The starting design was a 64-residue minibinder directed at a cupin-superfamily mannose-6-phosphate isomerase from Bacillota. Every structure and binding outcome described here was computed rather than measured.

Target sequence: MYSPYGQYPCNKMYLSSGYPDFMGNVPENAYPNVYGNNYPYSRHTGWRDYGPEPFVVNIEDAAKMNQNFRTALWTGNHLQLTLMSLDVGEDIGLEMHPDVDQFIRIEQGQGIVVMGDNPNILNFQQWVYADYAIFIPAGKWHNLINTGHVPLKLYSIYAPPQHPPGTIHPTRADAMASEEYH

Starting design: KKLAFLKAYIADKDGNREEQPLLKMIENTPKAKKEAIKQFIKDVKEYAKEKGKKMVPEVTIELQ

Here is the predicted structure of the unmutated complex.
């Protein structure tokens, strides 16, 4: 139980939390929490754009906690990560990025991804589920539709960045209204 | 459900159907379906011809 030298002493904190408190009390919630106004509603989250600084996050937790249609989480010079949440029956929108490769990882829910060289003839279709990765080459028309019964939670990486740093679209309508060319 | 796909397949001359369908995304309304289906059939036939294949003679509509 006890060592006079060099052995870690019995530590009640060590036994009780699995996370040290010396020294380093970590708040009950290790993620940003921005409930700083009179909007107690789920469409406001604590996430913001932390780029281009060094940043580490549990990305599954971040994607699942995000309630915005799109939240830019980290924007650098060469890539951008956004969190997305699609309501049941909602889609990202059929679109094409001529100079951007896009990666999507599904963290919760299920959907269908479609792609093609012609927006009128989509010749690629696949059902997707949690832990699926989707690779969308530059110049490919694509869409993703939530075909499940829970919100589709995902993150998307654009290379190079697609949206302005710090972009937040609370709803799909907000994203469509703010329309970001190119 | 707000969205639907018009869906068709193409096959080679031996009747071997491609696994991936061809899709056109439309609004799930009778008007959108009527307006799109004739042009979609034309587009599928042209796509198939370019690939040396033929359209399987059916179109289905899948709700999303």
């Amino acid at each position: 139980m006890y060592s006079p030298y060099g052995q870690y002493p019995c530590n009640k904190m060590y036994l009780s939390s699995g996370y040290p408190d010396f020294m380093g009390n970590v708040p009950e919630n290790a993620y940003p929490n921005v409930y700083g106004n009179n909007y107690p509603y789920s469409r406001h989250t604590g996430w913001r754009d932390y780029g281009p600084e060094p940043f580490v996050v549990n990305i599954e937790d971040a994607a699942k906690m995000n309630q915005n249609f799109r939240t830019a989480l980290w924007t650098g010079n060469h890539l951008q990560l956004t969190l997305m949440s699609l309501d049941v029956g909602e889609d990202i929108g059929l679109e094409m990025h001529p100079d951007v490769d896009q990666f999507i990882r599904i963290e919760q829910g299920q959907g269908i991804v479609v792609m093609g060289d012609n927006p009128n003839i989509l010749n690629f279709q696949q059902w997707v589920y949690a832990d699926y990765a989707i690779f969308i080459p530059a110049g490919k028309w694509h869409n993703l539709i939530n075909t499940g019964h829970v919100p589709l939670k995902l993150y998307s990486i654009y290379a190079p960045p697609q949206h302005p740093p710090g972009t937040i679209h609370p709803t799909r309508a907000d994203a469509m209204a703010s329309e970001e060319y190119h | 459900k707000k969205l639907a796909f018009l869906k068709a397949y193409i096959a080679d001359k031996d009747g071997n159907r491609e696994e991936q369908p061809l899709l056109k995304m439309i609004e799930n309304t009778p008007k959108a379906k009527k307006e799109a289906i004739k042009q979609f059939i034309k587009d599928v036939k042209e796509y198939a011809k370019e690939k040396g294949k033929k359209m399987v003679p059916e179109v289905t509509i899948e709700l999303q």

The binder's second strand lay along a target strand, with L23 forming a backbone-to-backbone hydrogen bond to target L122 and resting against target Q125. Nearby, binder Q20 hydrogen-bonded to the backbone of Q125, P21 touched that same residue, and K24 hydrogen-bonded to target N120. Binder L22 and the helix residues F40, D43 and Y47 surrounded target I121, with L22 and Y47 also reaching target N123.

On the binder's first strand, F5 covered a hydrophobic patch of target I112, V114 and I145, while L3 met target D91 and I145. The binder's terminal Q64 also leaned on I145.

Each design was compared with the parent sequence, meaning the best found up to that point. Below, residues numbered 64 or lower belong to the binder, and all higher numbers to the target.

## Design 1: P21Q and Y47F

P21Q and Y47F sharply reduced predicted target engagement, leaving no reliable pose. Loop residue P21 had rested on target Q125, and Y47 had touched I121 and hydrogen-bonded to N123. Glutamine loosens a backbone that proline restrains, and phenylalanine lacks tyrosine's hydroxyl, so either change could have mattered.

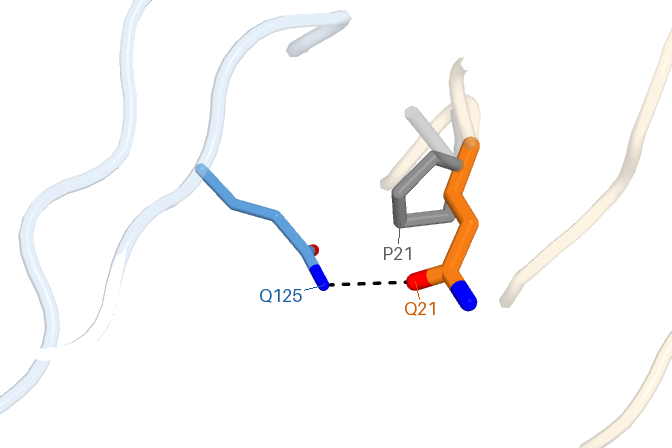
P21Q beside target Q125, with the old side chain gray, the new one orange and target residues blue. These views use one predicted model apiece and draw its polar contacts as dashes; a bond that most other predictions lack is treated as absent in the text.

## Design 2: F5N and M25A

When F5N and M25A entered the parent sequence, predicted binding fell steeply. The complex could not be modelled with confidence. Small, polar asparagine seems a poor substitute for a ring covering target I112, V114 and I145, though alanine also shortened a methionine that had grazed D91, L94, N143 and I145.

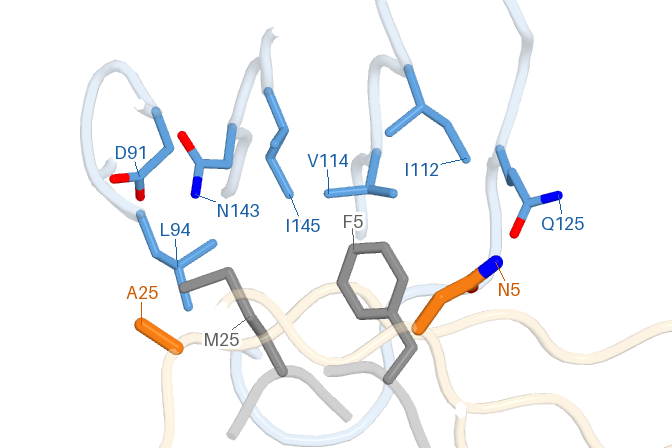
F5N and M25A, overlaid on the parent pose, near target L94, I112, V114 and I145.

## Design 3: F5W, Q20T and V44E

F5W, Q20T and V44E produced much weaker predicted binding. No dependable pose emerged. Tryptophan may have been too bulky for the patch under F5, threonine too short to match Q20's reach to the Q125 backbone, or glutamate unwelcome where V44 had brushed the nonpolar I121.

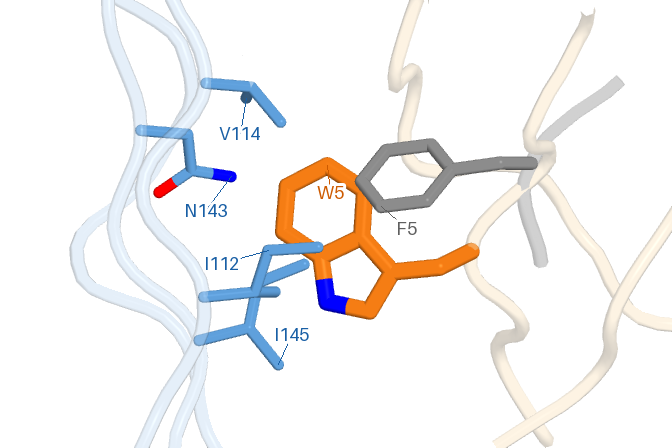
F5W, overlaid on the parent pose, with target I112, V114, N143 and I145.

## Design 4: Q20S and L22F

The consequence of Q20S and L22F for predicted complex formation was a large loss. The binder's placement became uncertain. Serine can hydrogen-bond but has little of the reach that took Q20 to target Q125, and a rigid ring may not have fitted where L22 met I121 and N123.

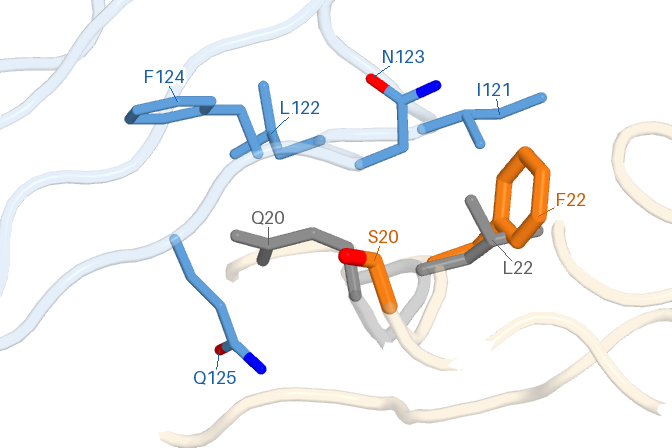
L22F and Q20S along target residues I121 to Q125.

## Design 5: L23V and V44Y

With L23V and V44Y, modelled engagement dropped far below that of the parent sequence. No convincing pose remained. Valine could in principle keep the backbone bond to target L122, but it offers less side chain to Q125. Tyrosine added considerable bulk beside I121, where V44 had made only glancing contact.

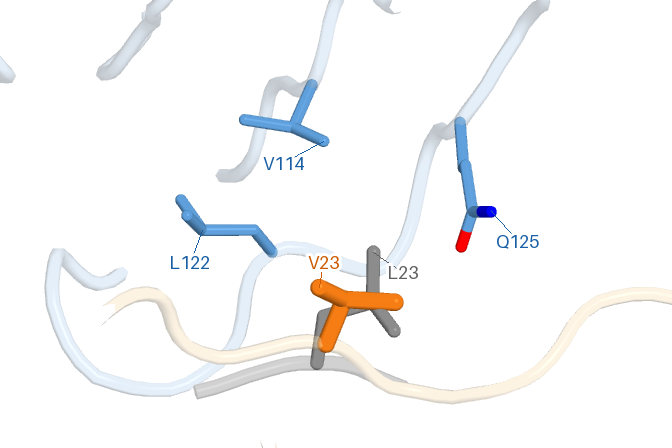
L23V with target V114, L122 and Q125.

## Design 6: F5Y, L22Q and F40A

Once F5Y, L22Q and F40A were introduced, predicted binding declined severely. The model gave no trustworthy arrangement. L22Q and F40A both withdrew hydrophobic surface from around target I121, while F5Y added a hydroxyl at the nonpolar patch. Any of these could have discouraged association.

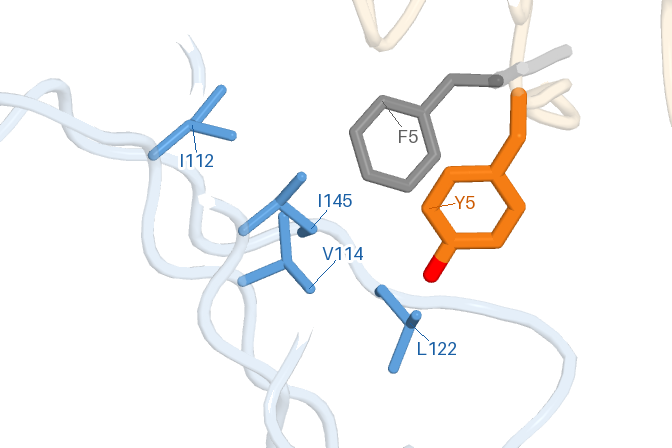
F5Y with target I112, V114, L122 and I145.

## Design 7: F5A and K24L

F5A and K24L gave far weaker predicted binding. The pose was again unresolved. Alanine removed the ring that had covered target I112, V114 and I145, and leucine has no side-chain donor to replace K24's hydrogen bond with N120. Their separate costs could not be told apart.

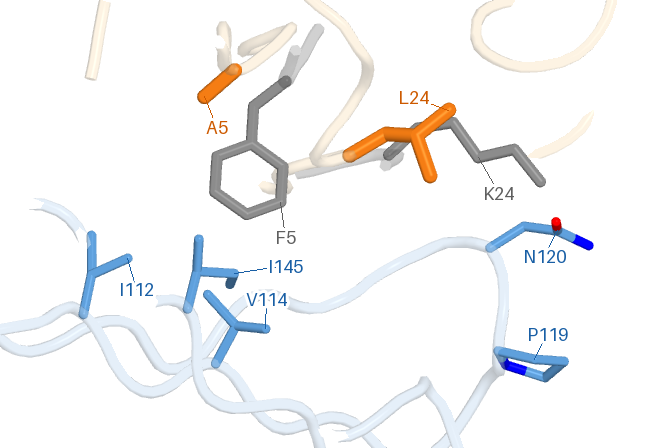
K24L and F5A with target N120, I112, V114 and I145.

## Design 8: Q20Y, L23W and Y47W

For Q20Y, L23W and Y47W, the computed result was a heavy loss of binding. No pose was credible. Large rings replaced the residues that had hydrogen-bonded to target Q125, L122 and N123, respectively, and their bulk may have kept the two strands from meeting.

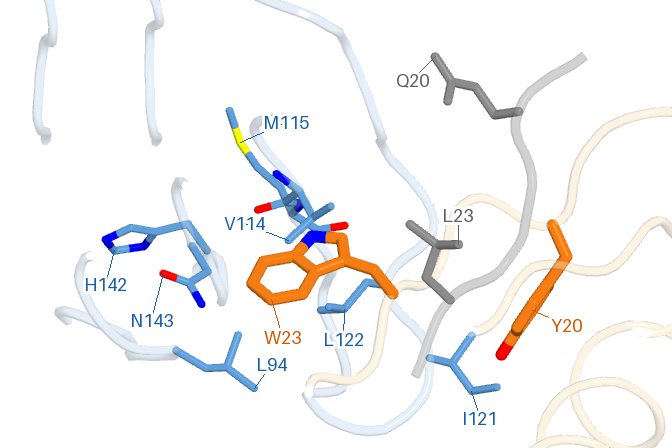
L23W and Q20Y, overlaid on the parent pose, near target L94, V114, I121 and L122.

## Design 9: P21T, L23W and M25Y

P21T, L23W and M25Y greatly reduced predicted engagement. The binder found no well-defined position. Threonine replaced the proline against target Q125, while rings replaced L23 at the strand pairing and M25 near L94. Positions 23 and 25 share a face of the strand, so crowding was plausible.

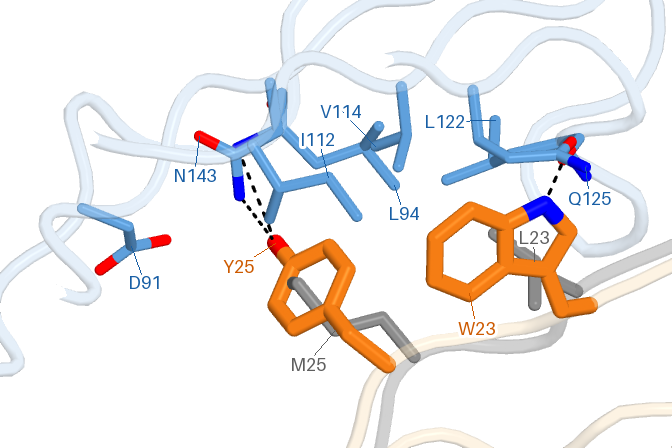
L23W and M25Y with target L94, V114, L122, Q125 and N143.

## Design 10: L3M and K24Y

When L3M and K24Y were placed in the parent sequence, predicted binding fell markedly. No reliable complex was obtained. Methionine changed the shape presented to target D91 and I145, and tyrosine exchanged the flexible, charged chain at N120 for a stiff ring. The latter was chemically the larger change, but its effect was not isolated.

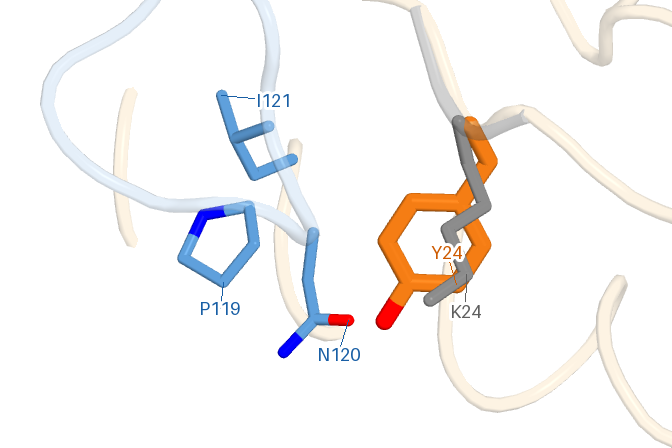
K24Y, overlaid on the parent pose, with target P119, N120 and I121.

## Design 11: L3I and Q20L

L3I and Q20L yielded much weaker modelled binding. The docking arrangement was left in doubt. Isoleucine branches closer to the backbone than leucine, which may have altered the fit against target D91 and I145. Leucine at position 20 lacked the amide that could hydrogen-bond to the Q125 backbone.

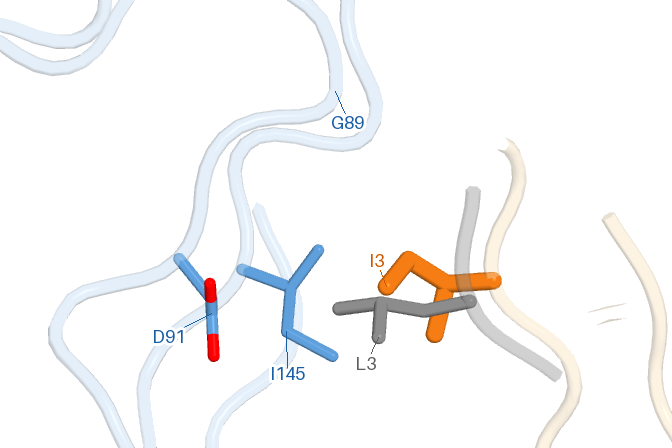
L3I, overlaid on the parent pose, with target G89, D91 and I145.

## Design 12: L23Y, K24Q and Y47I

L23Y, K24Q and Y47I brought a large loss in predicted complex formation. No pose could be trusted. Tyrosine added bulk at the pairing with target L122, glutamine removed the charge beside N120, and isoleucine gave up the hydroxyl available to N123. These changes may have compounded one another.

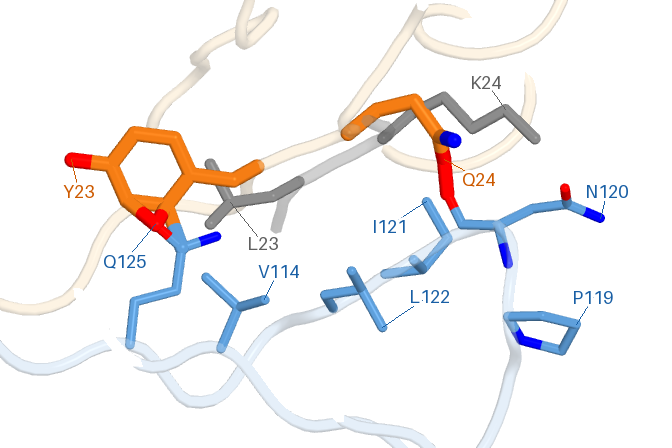
L23Y and K24Q with target V114, N120, L122 and Q125.

## Design 13: K1R, K2R and L23M

K1R, K2R and L23M improved predicted engagement, and this design became the parent sequence. K2 had made no lasting contact, but R2 formed a salt bridge with target D91, although it also lay near the like-charged R172. Position 1 stayed uninvolved.

M23 kept the backbone bond to L122 and, beyond Q125, now contacted V114, L122, N123 and F124, perhaps because an unbranched chain adapts readily to a surface. Binder K7 gained a hydrogen bond to Q125, and Q20 met F124. Either the salt bridge or the broader packing could have contributed.

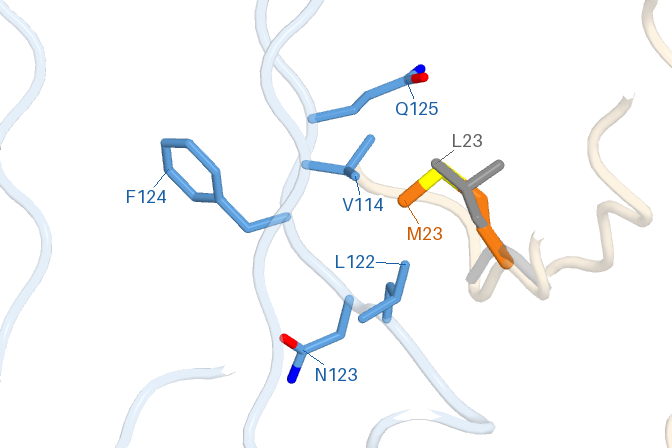
L23M with target V114 and L122 to Q125.

## Design 14: R2G and V44I

When R2G and V44I were introduced into the new parent sequence, predicted binding declined. Glycine abolished the salt bridge with target D91. I44 settled against I121 more fully than valine had, but Q20 lost F124, P21 lost Q125 and M23 lost V114. The result was consistent with a useful role for R2, without establishing one.

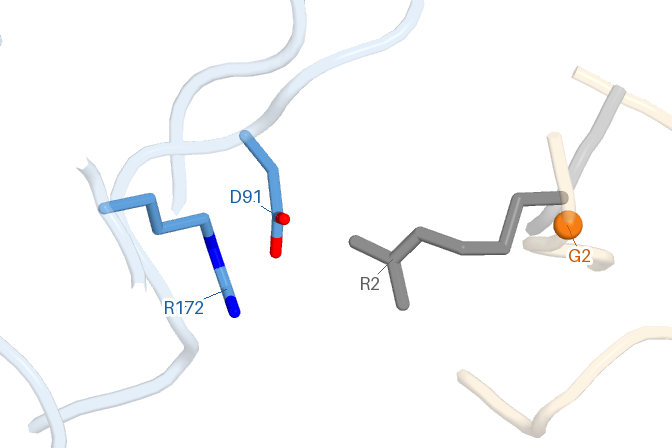
R2G with target D91 and R172.

## Design 15: L22N, K24R and Q64E

L22N, K24R and Q64E produced far weaker predicted binding. N22 still touched target I121 but no longer N123, and R24 hydrogen-bonded to the backbone of N120. E64 left I145 and only skimmed T147. L3 also lost I145, and M23 lost N123 and F124, suggesting that packing had loosened across both regions.

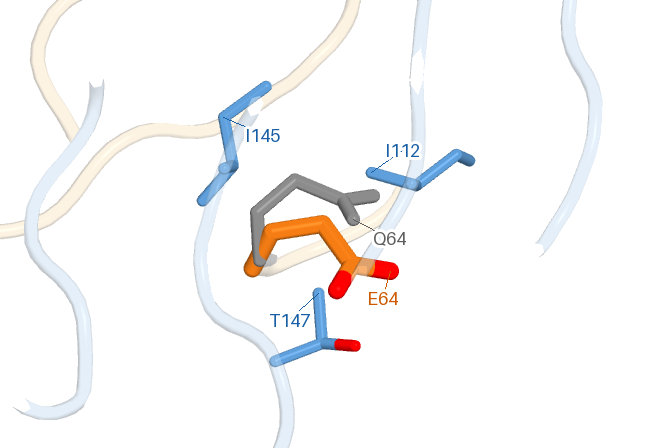
Q64E with target I112, I145 and T147.

## Design 16: M23L and E62M

The consequence of M23L and E62M was a gain in predicted binding, and both were carried into the parent sequence. Restoring leucine narrowed position 23 to its original contacts with target L122 and Q125. On the third strand, E62 had made no steady contact, whereas M62 lay against Q125, and neighbouring L63 gained T147.

The K7 hydrogen bond disappeared, as did the contacts of Q20 with F124 and Q64 with I145. An uncharged, flexible chain at position 62 may have let that strand sit closer, though the two replacements were not tested separately. M23's broader packing was evidently not required for a better prediction.

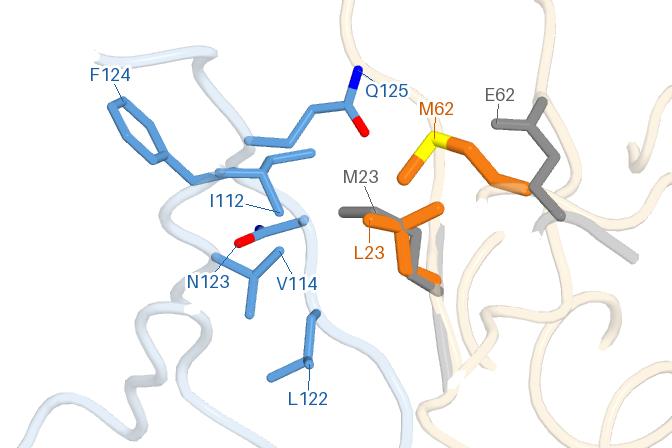
M23L and E62M with target I112, V114 and L122 to Q125.

## Design 17: L23K and L63T

With L23K and L63T, predicted engagement dropped far below that of the parent sequence. No dependable pose survived. Lysine brought a charge to the strand pairing at target L122, where it might have been costly to bury. Threonine reduced the hydrophobic surface that L63 had offered to W127 and T147.

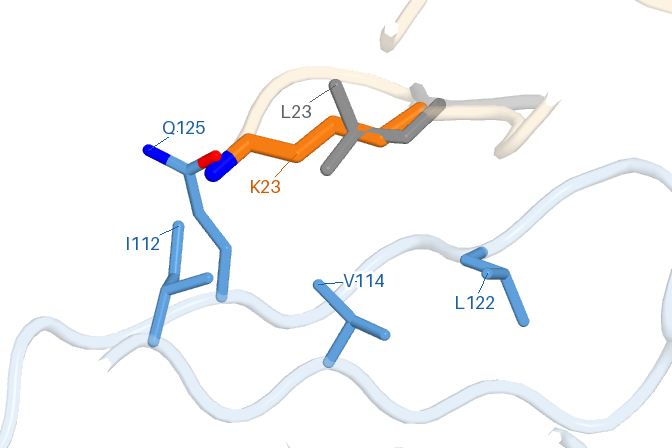
L23K, overlaid on the parent pose, with target I112, V114, L122 and Q125.

## Design 18: L22V, K54R and M55Y

Introducing L22V, K54R and M55Y lowered predicted binding. V22 retained leucine's contacts with target I121 and N123, and loop positions 54 and 55 had no steady target contact before or after. Q64 regained I145, but F40 lost I121 and L63 lost T147. Those losses may have mattered, though the contacts did not reveal which replacement caused them.

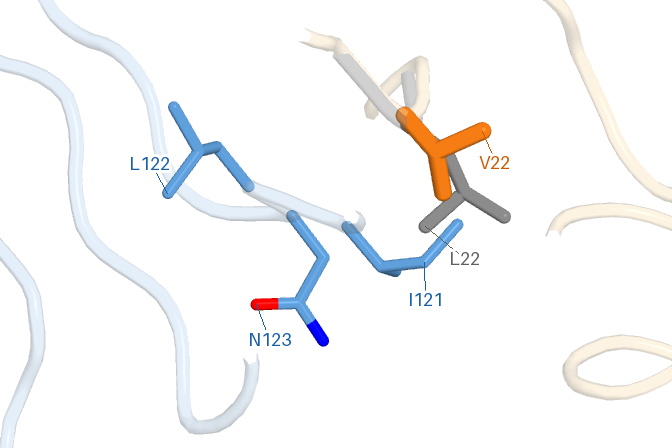
L22V with target I121, L122 and N123.

## What the predictions favored

Design 16 was the best overall, with a confidently modelled interface. It differed from the start by K1R, K2R and E62M.

Final design: RRLAFLKAYIADKDGNREEQPLLKMIENTPKAKKEAIKQFIKDVKEYAKEKGKKMVPEVTIMLQ

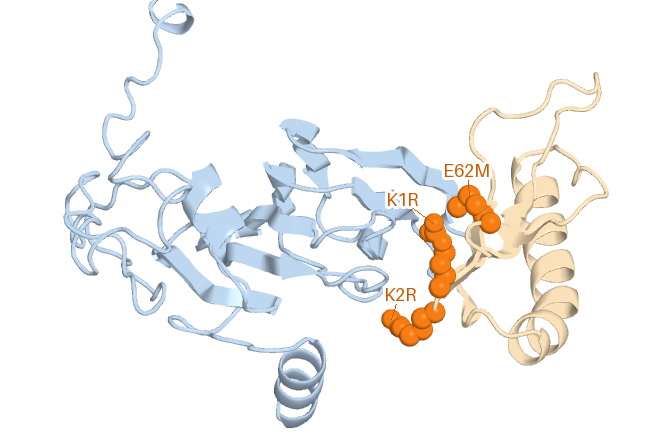
The final complex, with the target pale blue, the binder pale orange and side chains changed from the start as orange spheres.

The predictions favored a binder strand paired with target L122, carrying leucine or methionine at position 23. Around target I121 they favored L22, F40 and Y47, with the tyrosine also hydrogen-bonding to N123. F5 and L3 covered the patch at target V114 and I145, while Q20 and K24 supplied hydrogen bonds to Q125 and N120 on either side of the strand pairing. At the margins, the best design placed arginine at position 2 beside target D91, methionine at 62 alongside P21 against Q125, and leucine at 63 against W127 and T147.

Because replacements always came in groups, these preferences remained inferences. The predictions argued against aromatic, charged or shorter side chains at binder position 23, against replacing F5, Q20 or Y47, and against making the surroundings of target I121 more polar. They favored preserving the central fit and adding contacts at its edges.